# Side-chain substitutions in a minibinder against a MoaD/ThiS family protein

The target was a MoaD/ThiS family protein from Methanothrix sp.

Target sequence: MRIRLRSFGSLRRYLGRDLMIEIDEGSLLRDVLLSLPEHERLLDGLKIRDDIYVLVNGRSVSDINTALNDGDEISIVPAIIGG

Starting binder sequence: HFAEELKRKLRKLARFLPPEQAKILLSIFIAAIQDDEDDEDEPEFVSYMGRQNSGNEEILREAREIFRELKRRAKRDGGKEEVLRLLREVFREQ

A model of the two together, with the target as the first chain:
Amino acid sequence: MRIRLRSFGSLRRYLGRDLMIEIDEGSLLRDVLLSLPEHERLLDGLKIRDDIYVLVNGRSVSDINTALNDGDEISIVPAIIGG
Amino acid sequence: HFAEELKRKLRKLARFLPPEQAKILLSIFIAAIQDDEDDEDEPEFVSYMGRQNSGNEEILREAREIFRELKRRAKRDGGKEEVLRLLREVFREQ
């Protein structure tokens, strides 16, 4: 199945602006995230870091075990932490 | 001046949204301003807003207009830091 990954801000240097990822059917969000270069910028162990938002089809998710479907869109957005 | 009027528009826009959506929208605006590239970020935040507020074209139109003003202001000398300060201020209020 094909997943669209979109990145914002400084994350684009490592992930690109718009990427198509081909992955096995039945894959989870974690499978996509762990496949990326420098995934430690997105994950702290098995949880999404506090300084980013991960959106699946425009909805914020915190559980990396979220199931994905063909054509899903993942967006990675830097979160504002502190003033 | 422009800074106060633009801040007032940002606050009004943020009040039309649930707090979580307002934070995400403001984070997208901040990321787009920080990224000094010529790429079009407008389709990305419009897609996000459409999924959260299906059928609310007036909010999307207002958000787009505010973003254009923010980008115009950010192009002025010293404007980028001023715009980021305004956005972060409104973000903290959410």

All structures and effects described here came from computation, and none was measured by experiment.

## I24V/P43E

In the starting binder, I24 on helix 2 rested against the target's Y53 and L55, while P43 on helix 3 had no consistent partner. The I24V/P43E candidate was a better predicted binder and became the running best. The smaller V24 kept both hydrophobic contacts, and E43 just reached target R6. Binder D41 took over from D39 in a salt bridge to target R17. Removing a helical proline or adding an acid near arginines may have helped, but neither substitution was tested alone.

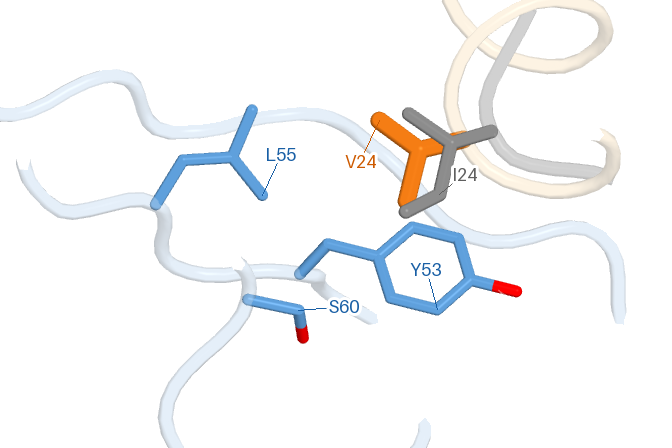
I24V beside target Y53, L55 and S60, with the old side chain in gray, the new one in orange and target residues in blue. In every panel, a dashed line is a polar contact in that particular model; only those that persist from model to model count as bonds in the text.

## E20H/E44I

E20, on helix 2, grazed target Y53 and S60. E44, on helix 3, lay against target R6 and F8 and formed a salt bridge with R12. With E20H/E44I, the candidate was a poorer predicted binder than the running best. It could not be placed reliably on the target, so its contacts were unknown, though loss of the charge pair with R12 was a plausible cause.

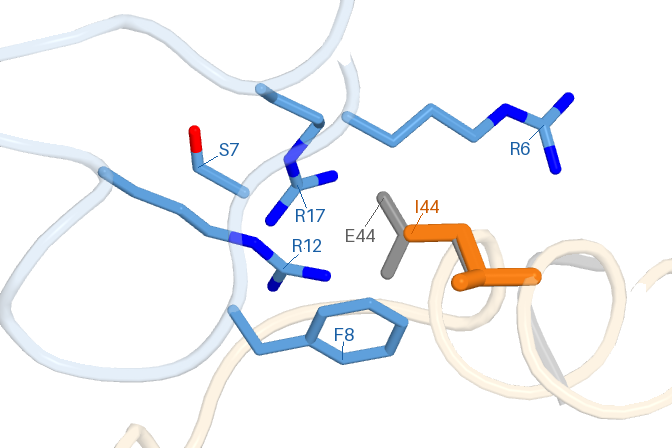
E44I with target R6, F8, R12 and R17.

## V24L/D35N/D41T

This candidate enlarged V24, which sat against target Y53 and L55, and neutralized two acids. Loop residue D35 had touched target G9 and paired with R12, while D41 on helix 3 had paired with R12 and R17. The result was a far poorer predicted binder. No dependable binding mode emerged. Lost attraction to the arginines, a poor fit for leucine, or both could have been responsible.

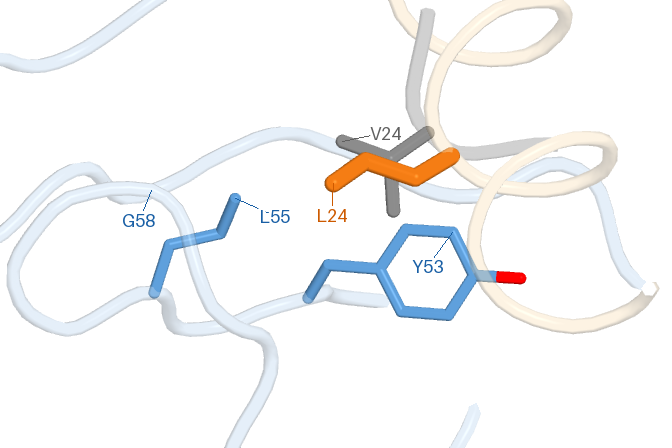
V24L with target Y53, L55 and G58.

## E37D/F91Y

The binder's loop residue E37 formed salt bridges with target R12 and R17, and F91 on helix 5 leaned on target I80. E37D/F91Y left predicted binding about the same and was not kept. The shorter D37 reached only R17, while Y91 held I80 and added a hydrogen bond to target Y53. The gain and loss may have cancelled.

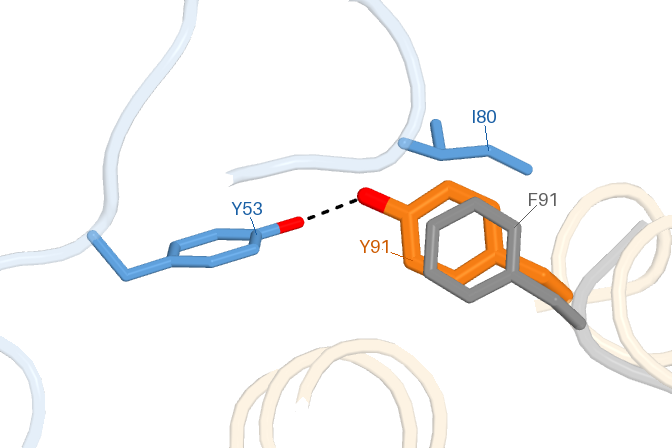
F91Y with target Y53 and I80.

## E40D/D41G/E44I

Three acids of helix 3 changed together: E40 had paired with target R17, D41 with R12 and R17, and E44 with R12 while also touching R6 and F8. The candidate proved a poorer predicted binder. Its position on the target was uncertain. Removing two charges and shortening a third side chain probably weakened the match to the arginines, and glycine may have loosened the helix.

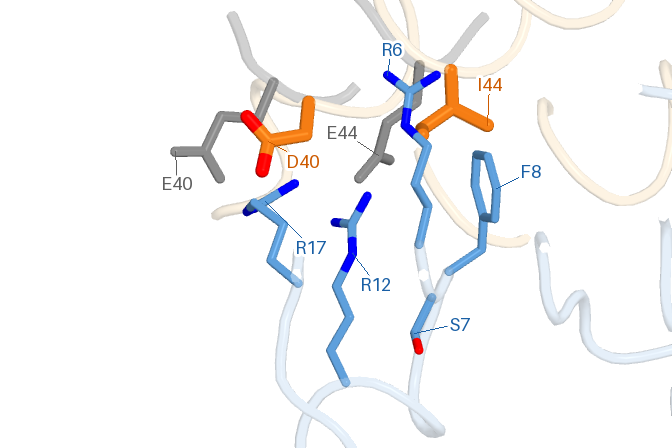
E44I and E40D, with the candidate laid onto the earlier design's pose, near target R6, F8, R12 and R17.

## K23M/A31F

On helix 2, K23 brushed target Y53 and A31 sat against target P78. K23M/A31F made neither a better nor a poorer predicted binder, and the running best stood. M23 remained marginal, while F31 reached target I80 as well as P78. Other contacts shifted both ways, with binder E20 gaining a hydrogen bond to target S60 and binder S27 leaving target Y53. The larger ring apparently rearranged the interface without net benefit.

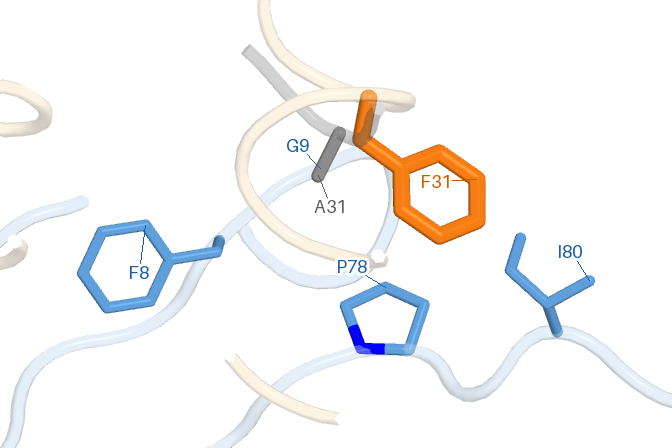
A31F with target F8, G9, P78 and I80.

## D35E/F91A

D35E lengthened the loop acid that touched target G9 and paired with R12, and F91A removed the ring resting on target I80. Together they gave a better predicted binder, the new running best. E35 lay along target G9 and S10 and paired with R13 instead. A91 still touched I80, whose backbone gained a hydrogen bond from binder S27. The acid's longer reach or the room freed around I80 could each have contributed.

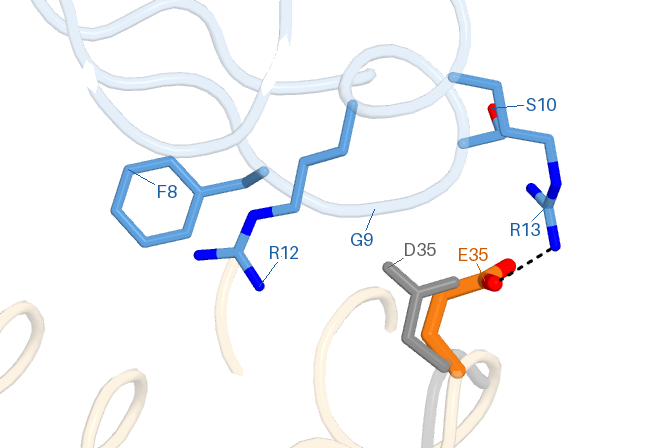
D35E with target G9, S10, R12 and R13.

## E40A/E44L

On helix 3, E40 paired with target R17, while E44 touched F8 and formed salt bridges with R6 and R12. Replacing them with alanine and leucine produced a poorer predicted binder. L44 found nonpolar contacts with target F8, L55 and S75, but A40 only skimmed R6. Binder I28 also lost target F8, and binder E37 lost R12. In this setting, the new hydrophobic contacts seemed insufficient to repay the missing salt bridges.

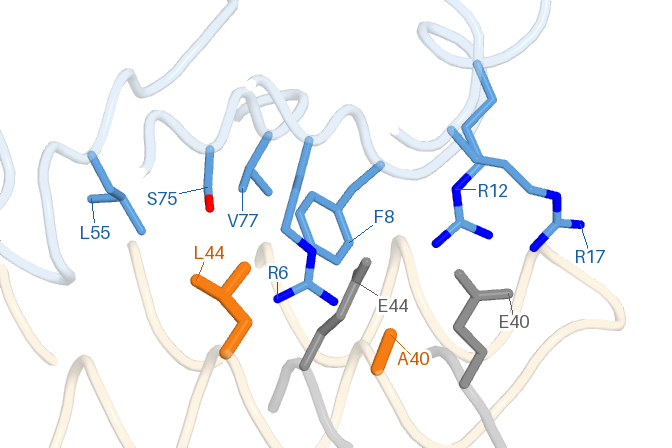
E44L and E40A with target R6, F8, R12, R17, L55 and S75.

## Q34K/R88Y

Q34 on helix 2 made glancing contact with target I81, as did R88 on helix 5 with target I81, G82 and G83. Predicted binding was essentially unchanged by Q34K/R88Y, which was set aside. Neither new side chain engaged the target consistently, suggesting that the old contacts had mattered little. Elsewhere, binder E42 and F45 replaced I28 and E44 against target F8.

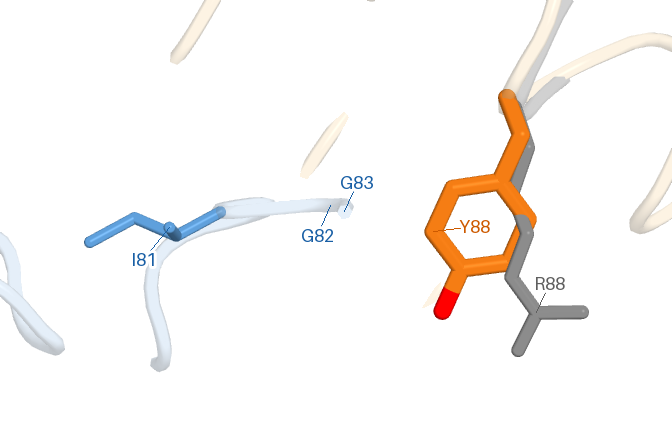
R88Y with target I81, G82 and G83.

## F29M/Q52A

F29 on helix 2 had no lasting contact with the target, whereas Q52 on helix 3 hydrogen-bonded to the backbone of target G58 and touched R59. The F29M/Q52A candidate was a comparable predicted binder and did not replace the running best. M29 stayed disengaged, and A52 scarcely reached G58. The hydrogen bond therefore appeared dispensable, perhaps because water could satisfy the same backbone group.

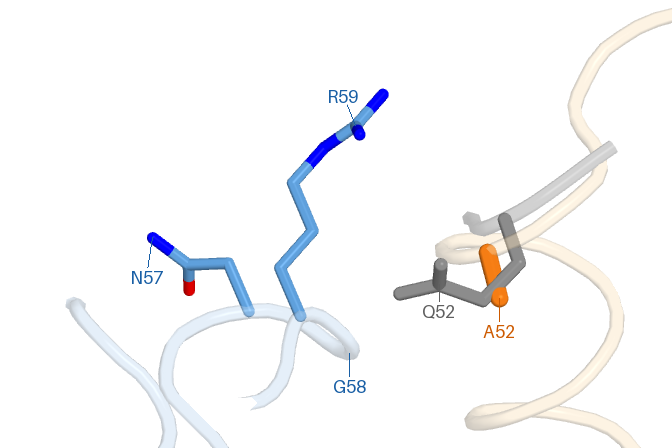
Q52A with target N57, G58 and R59.

## E35H/Y48Q

Loop residue E35 lay along target G9 and S10 and paired with R13, while Y48 on helix 3 covered target L55 and G58. A poorer predicted binder resulted from E35H/Y48Q. H35 hydrogen-bonded to the backbone of S10, and Q48 to target E73, but the R13 salt bridge and the ring's contacts were gone. Binder E44 also lost target F8 and R12. The new hydrogen bonds were probably a weak exchange for charge pairing and hydrophobic cover.

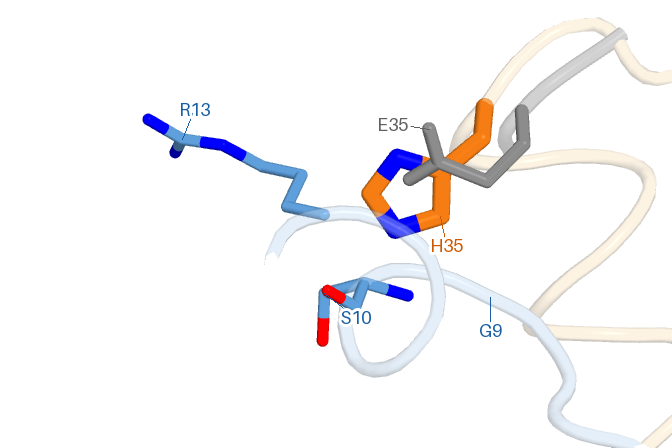
E35H with target G9, S10 and R13.

## I30G/G50S

I30 on helix 2 only grazed target I80, and G50 on helix 3 had no regular target partner. I30G/G50S yielded a better predicted binder and was carried forward. Neither new residue gained a contact, so their own interactions did not explain the result. Trimming position 30 may have let neighbours settle: binder S27 now lay against target A79 and I80, and binder L87 replaced A91 on I80. Binder E44 meanwhile lost its salt bridge with target R12.

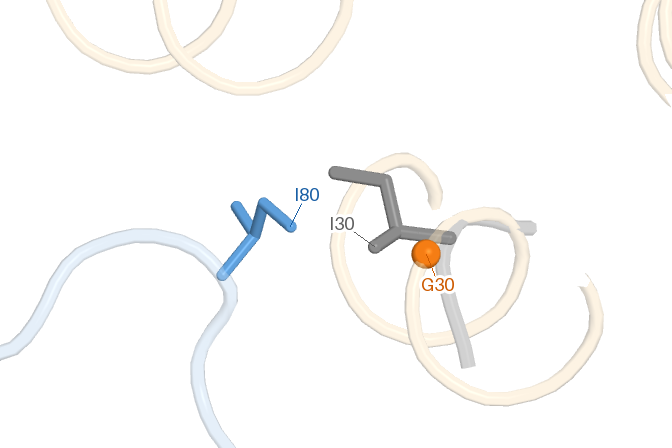
I30G with target I80.

## Q34E/D41P/E44L

In the running best, neither Q34 on helix 2 nor E44 on helix 3 now held the target consistently, while D41 paired with target R17. The Q34E/D41P/E44L candidate was a better predicted binder and took its place. E34 remained free, but P41 and L44 both met target F8, and L44 also touched S75. In the binder's loop, D36 gained a salt bridge to target R12 and a hydrogen bond to the G9 backbone, while E37 lost target R17.

E44L had earlier been part of a poorer predicted binder. Here it displaced no salt bridge and E40 was retained, which may explain the difference, although its own contribution was not isolated.

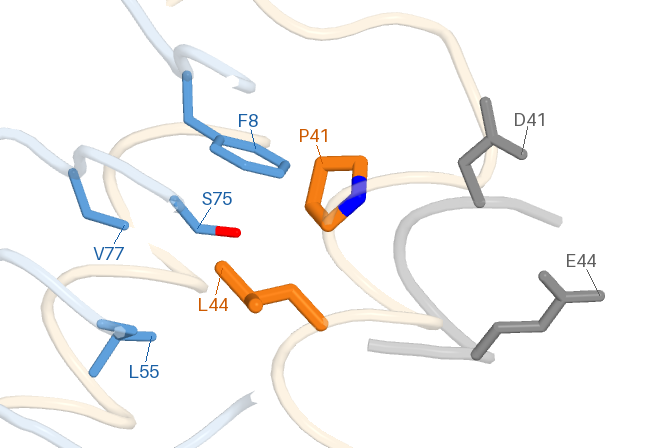
E44L and D41P, with the old binder laid onto the new pose, near target F8, L55, S75 and V77.

## E20R/R51Q

E20 on helix 2 lightly touched target Y53. R51 on helix 3 stretched along target N57, G58 and R59, hydrogen-bonding to the N57 backbone despite the nearby positive charge of R59. E20R/R51Q made the design a poorer predicted binder. R20 engaged target Y53 and S60, but Q51 retained only G58, and binder D36 lost its hydrogen bond to target G9. The reach of R51 may have been worth more than relief from charge repulsion.

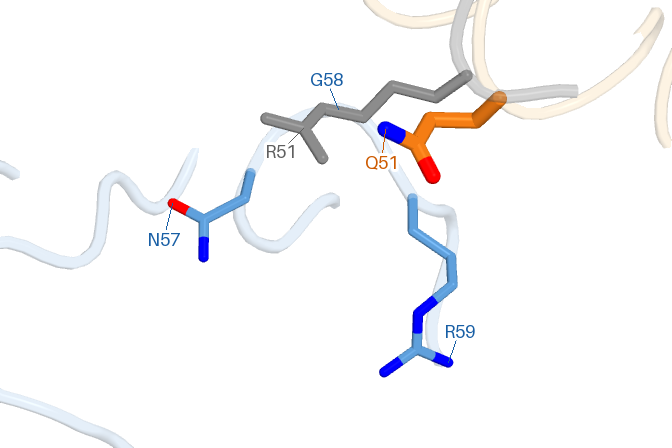
R51Q with target N57, G58 and R59.

## E20R/Y48F

E20, at the edge of target Y53, again became arginine, this time as Y48 on helix 3, lying against target L55, became phenylalanine. Predicted binding stayed level, and the pair was not adopted. R20 skimmed target S60, V61 and S62, and F48 kept L55, although binder I28 and A31 lost hydrophobic contacts. The tyrosine hydroxyl seemed unnecessary, and tolerance of E20R pointed to R51Q as the likelier liability in the previous candidate.

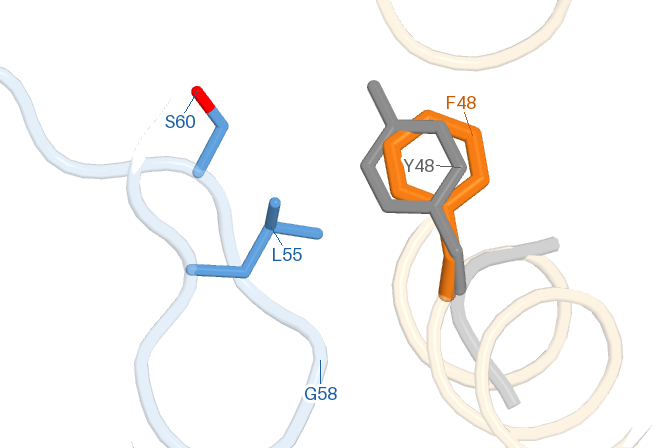
Y48F with target L55, G58 and S60.

## D36Q/L87Y/R92Y

Loop residue D36 held target R12 and the backbone of G9, while L87 and R92 on helix 5 rested on target I80 and I81, respectively. With all three substituted, the candidate was a far poorer predicted binder. Y87 still met I80, but Q36 and Y92 had no stable partners, and binder S27 no longer nestled against I80. Weakening two separate parts of the interface at once may explain the size of the decline.

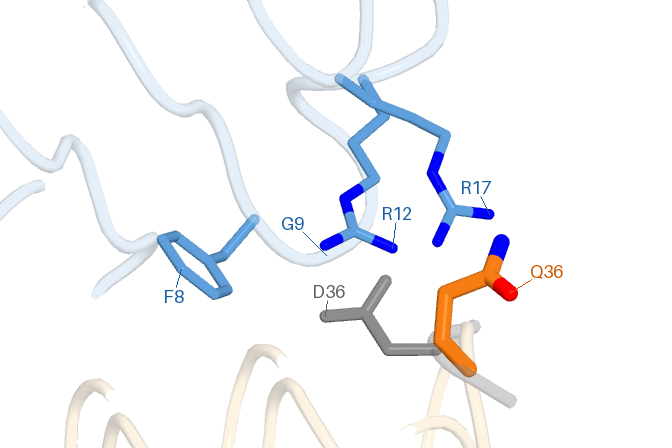
D36Q with target F8, G9, R12 and R17.

## E40A/Y48F

On helix 3, E40 touched target F8 and paired with R6, R12 and R17, but also lay near the target's acidic D18. Y48 covered target L55. E40A/Y48F gave a better predicted binder, which became the running best. A40 kept only F8, and F48 stayed on L55.

The contacts did not readily explain a gain that came with lost salt bridges. Relief from D18 repulsion, or from the cost of stripping water off a charge, was possible. Unlike the earlier candidate carrying A40 and L44, this one also had P41 against F8.

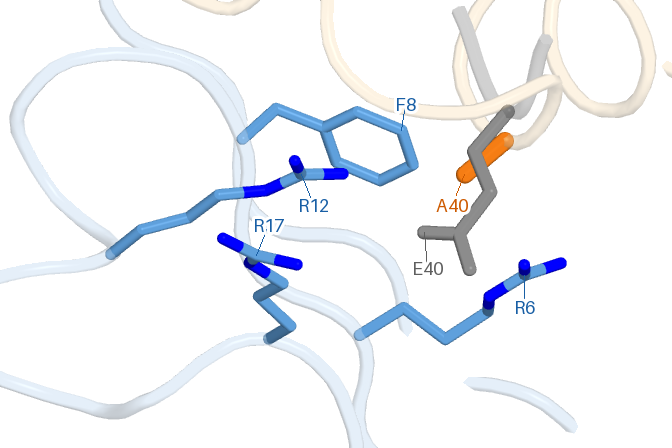
E40A with target R6, F8, R12 and R17.

## E35D/D77G

Both substitutions fell in binder loops, where E35 touched target G9 and D77 had no persistent partner. The candidate was about an equal predicted binder, so the running best was retained. D35 exchanged the G9 contact for a salt bridge with target R12, and G77 stayed uninvolved. Either acid appeared to serve at position 35 in this setting.

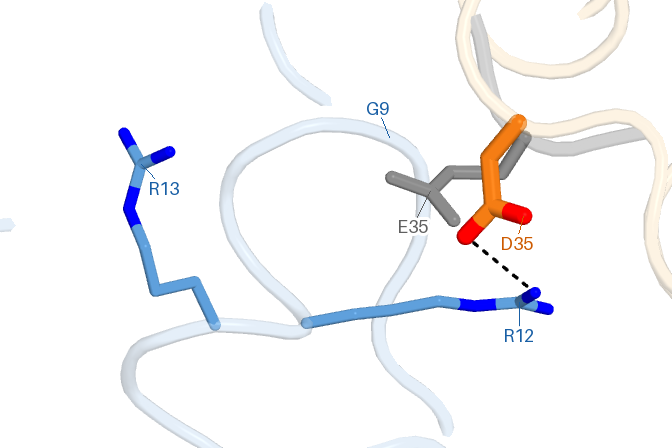
E35D with target G9, R12 and R13.

## The final design

The best design overall was the E40A/Y48F candidate, a far better predicted binder than the start, with a confidently modelled interface. It carried I24V/I30G/Q34E/D35E/E40A/D41P/P43E/E44L/Y48F/G50S/F91A.

Final binder sequence: HFAEELKRKLRKLARFLPPEQAKVLLSIFGAAIEEDEDDAPEELFVSFMSRQNSGNEEILREAREIFRELKRRAKRDGGKEEVLRLLREVAREQ

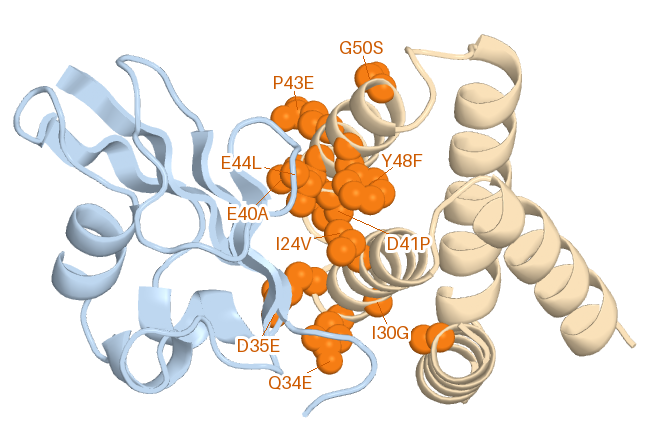
The whole final complex, with the target in pale blue, the binder in pale orange and side chains that differ from the start as orange spheres.

## What the predictions favored

The predictions favored nonpolar cover for target F8, supplied by binder A31, A40, P41 and L44. Beside it, target Y53, L55 and V77 were suited by a compact valine at binder position 24, isoleucine at 28 and an aromatic ring at 48. Near the target's C terminus, binder S27 hydrogen-bonded to the I80 backbone, while binder L87, R88, A91 and R92 lined target I80 and I81. Small residues at 30 and 91 accompanied predicted gains.

Around these patches, the favored binder offered acids to the target's arginines, with binder D38 finally meeting R12 and E43 meeting R6. It also kept an acid at 35 and a long arginine at 51 along the target's N57 to R59 loop.

The changes to avoid were removing several engaged acids together, trading the ring at 48 or the arginine at 51 for glutamine, and disturbing positions 36, 87 and 92 at once. Because substitutions always came in groups, these preferences remained inferences, and they depended on context: nonpolar residues at 40 and 44 were favored only after the surrounding interface had changed.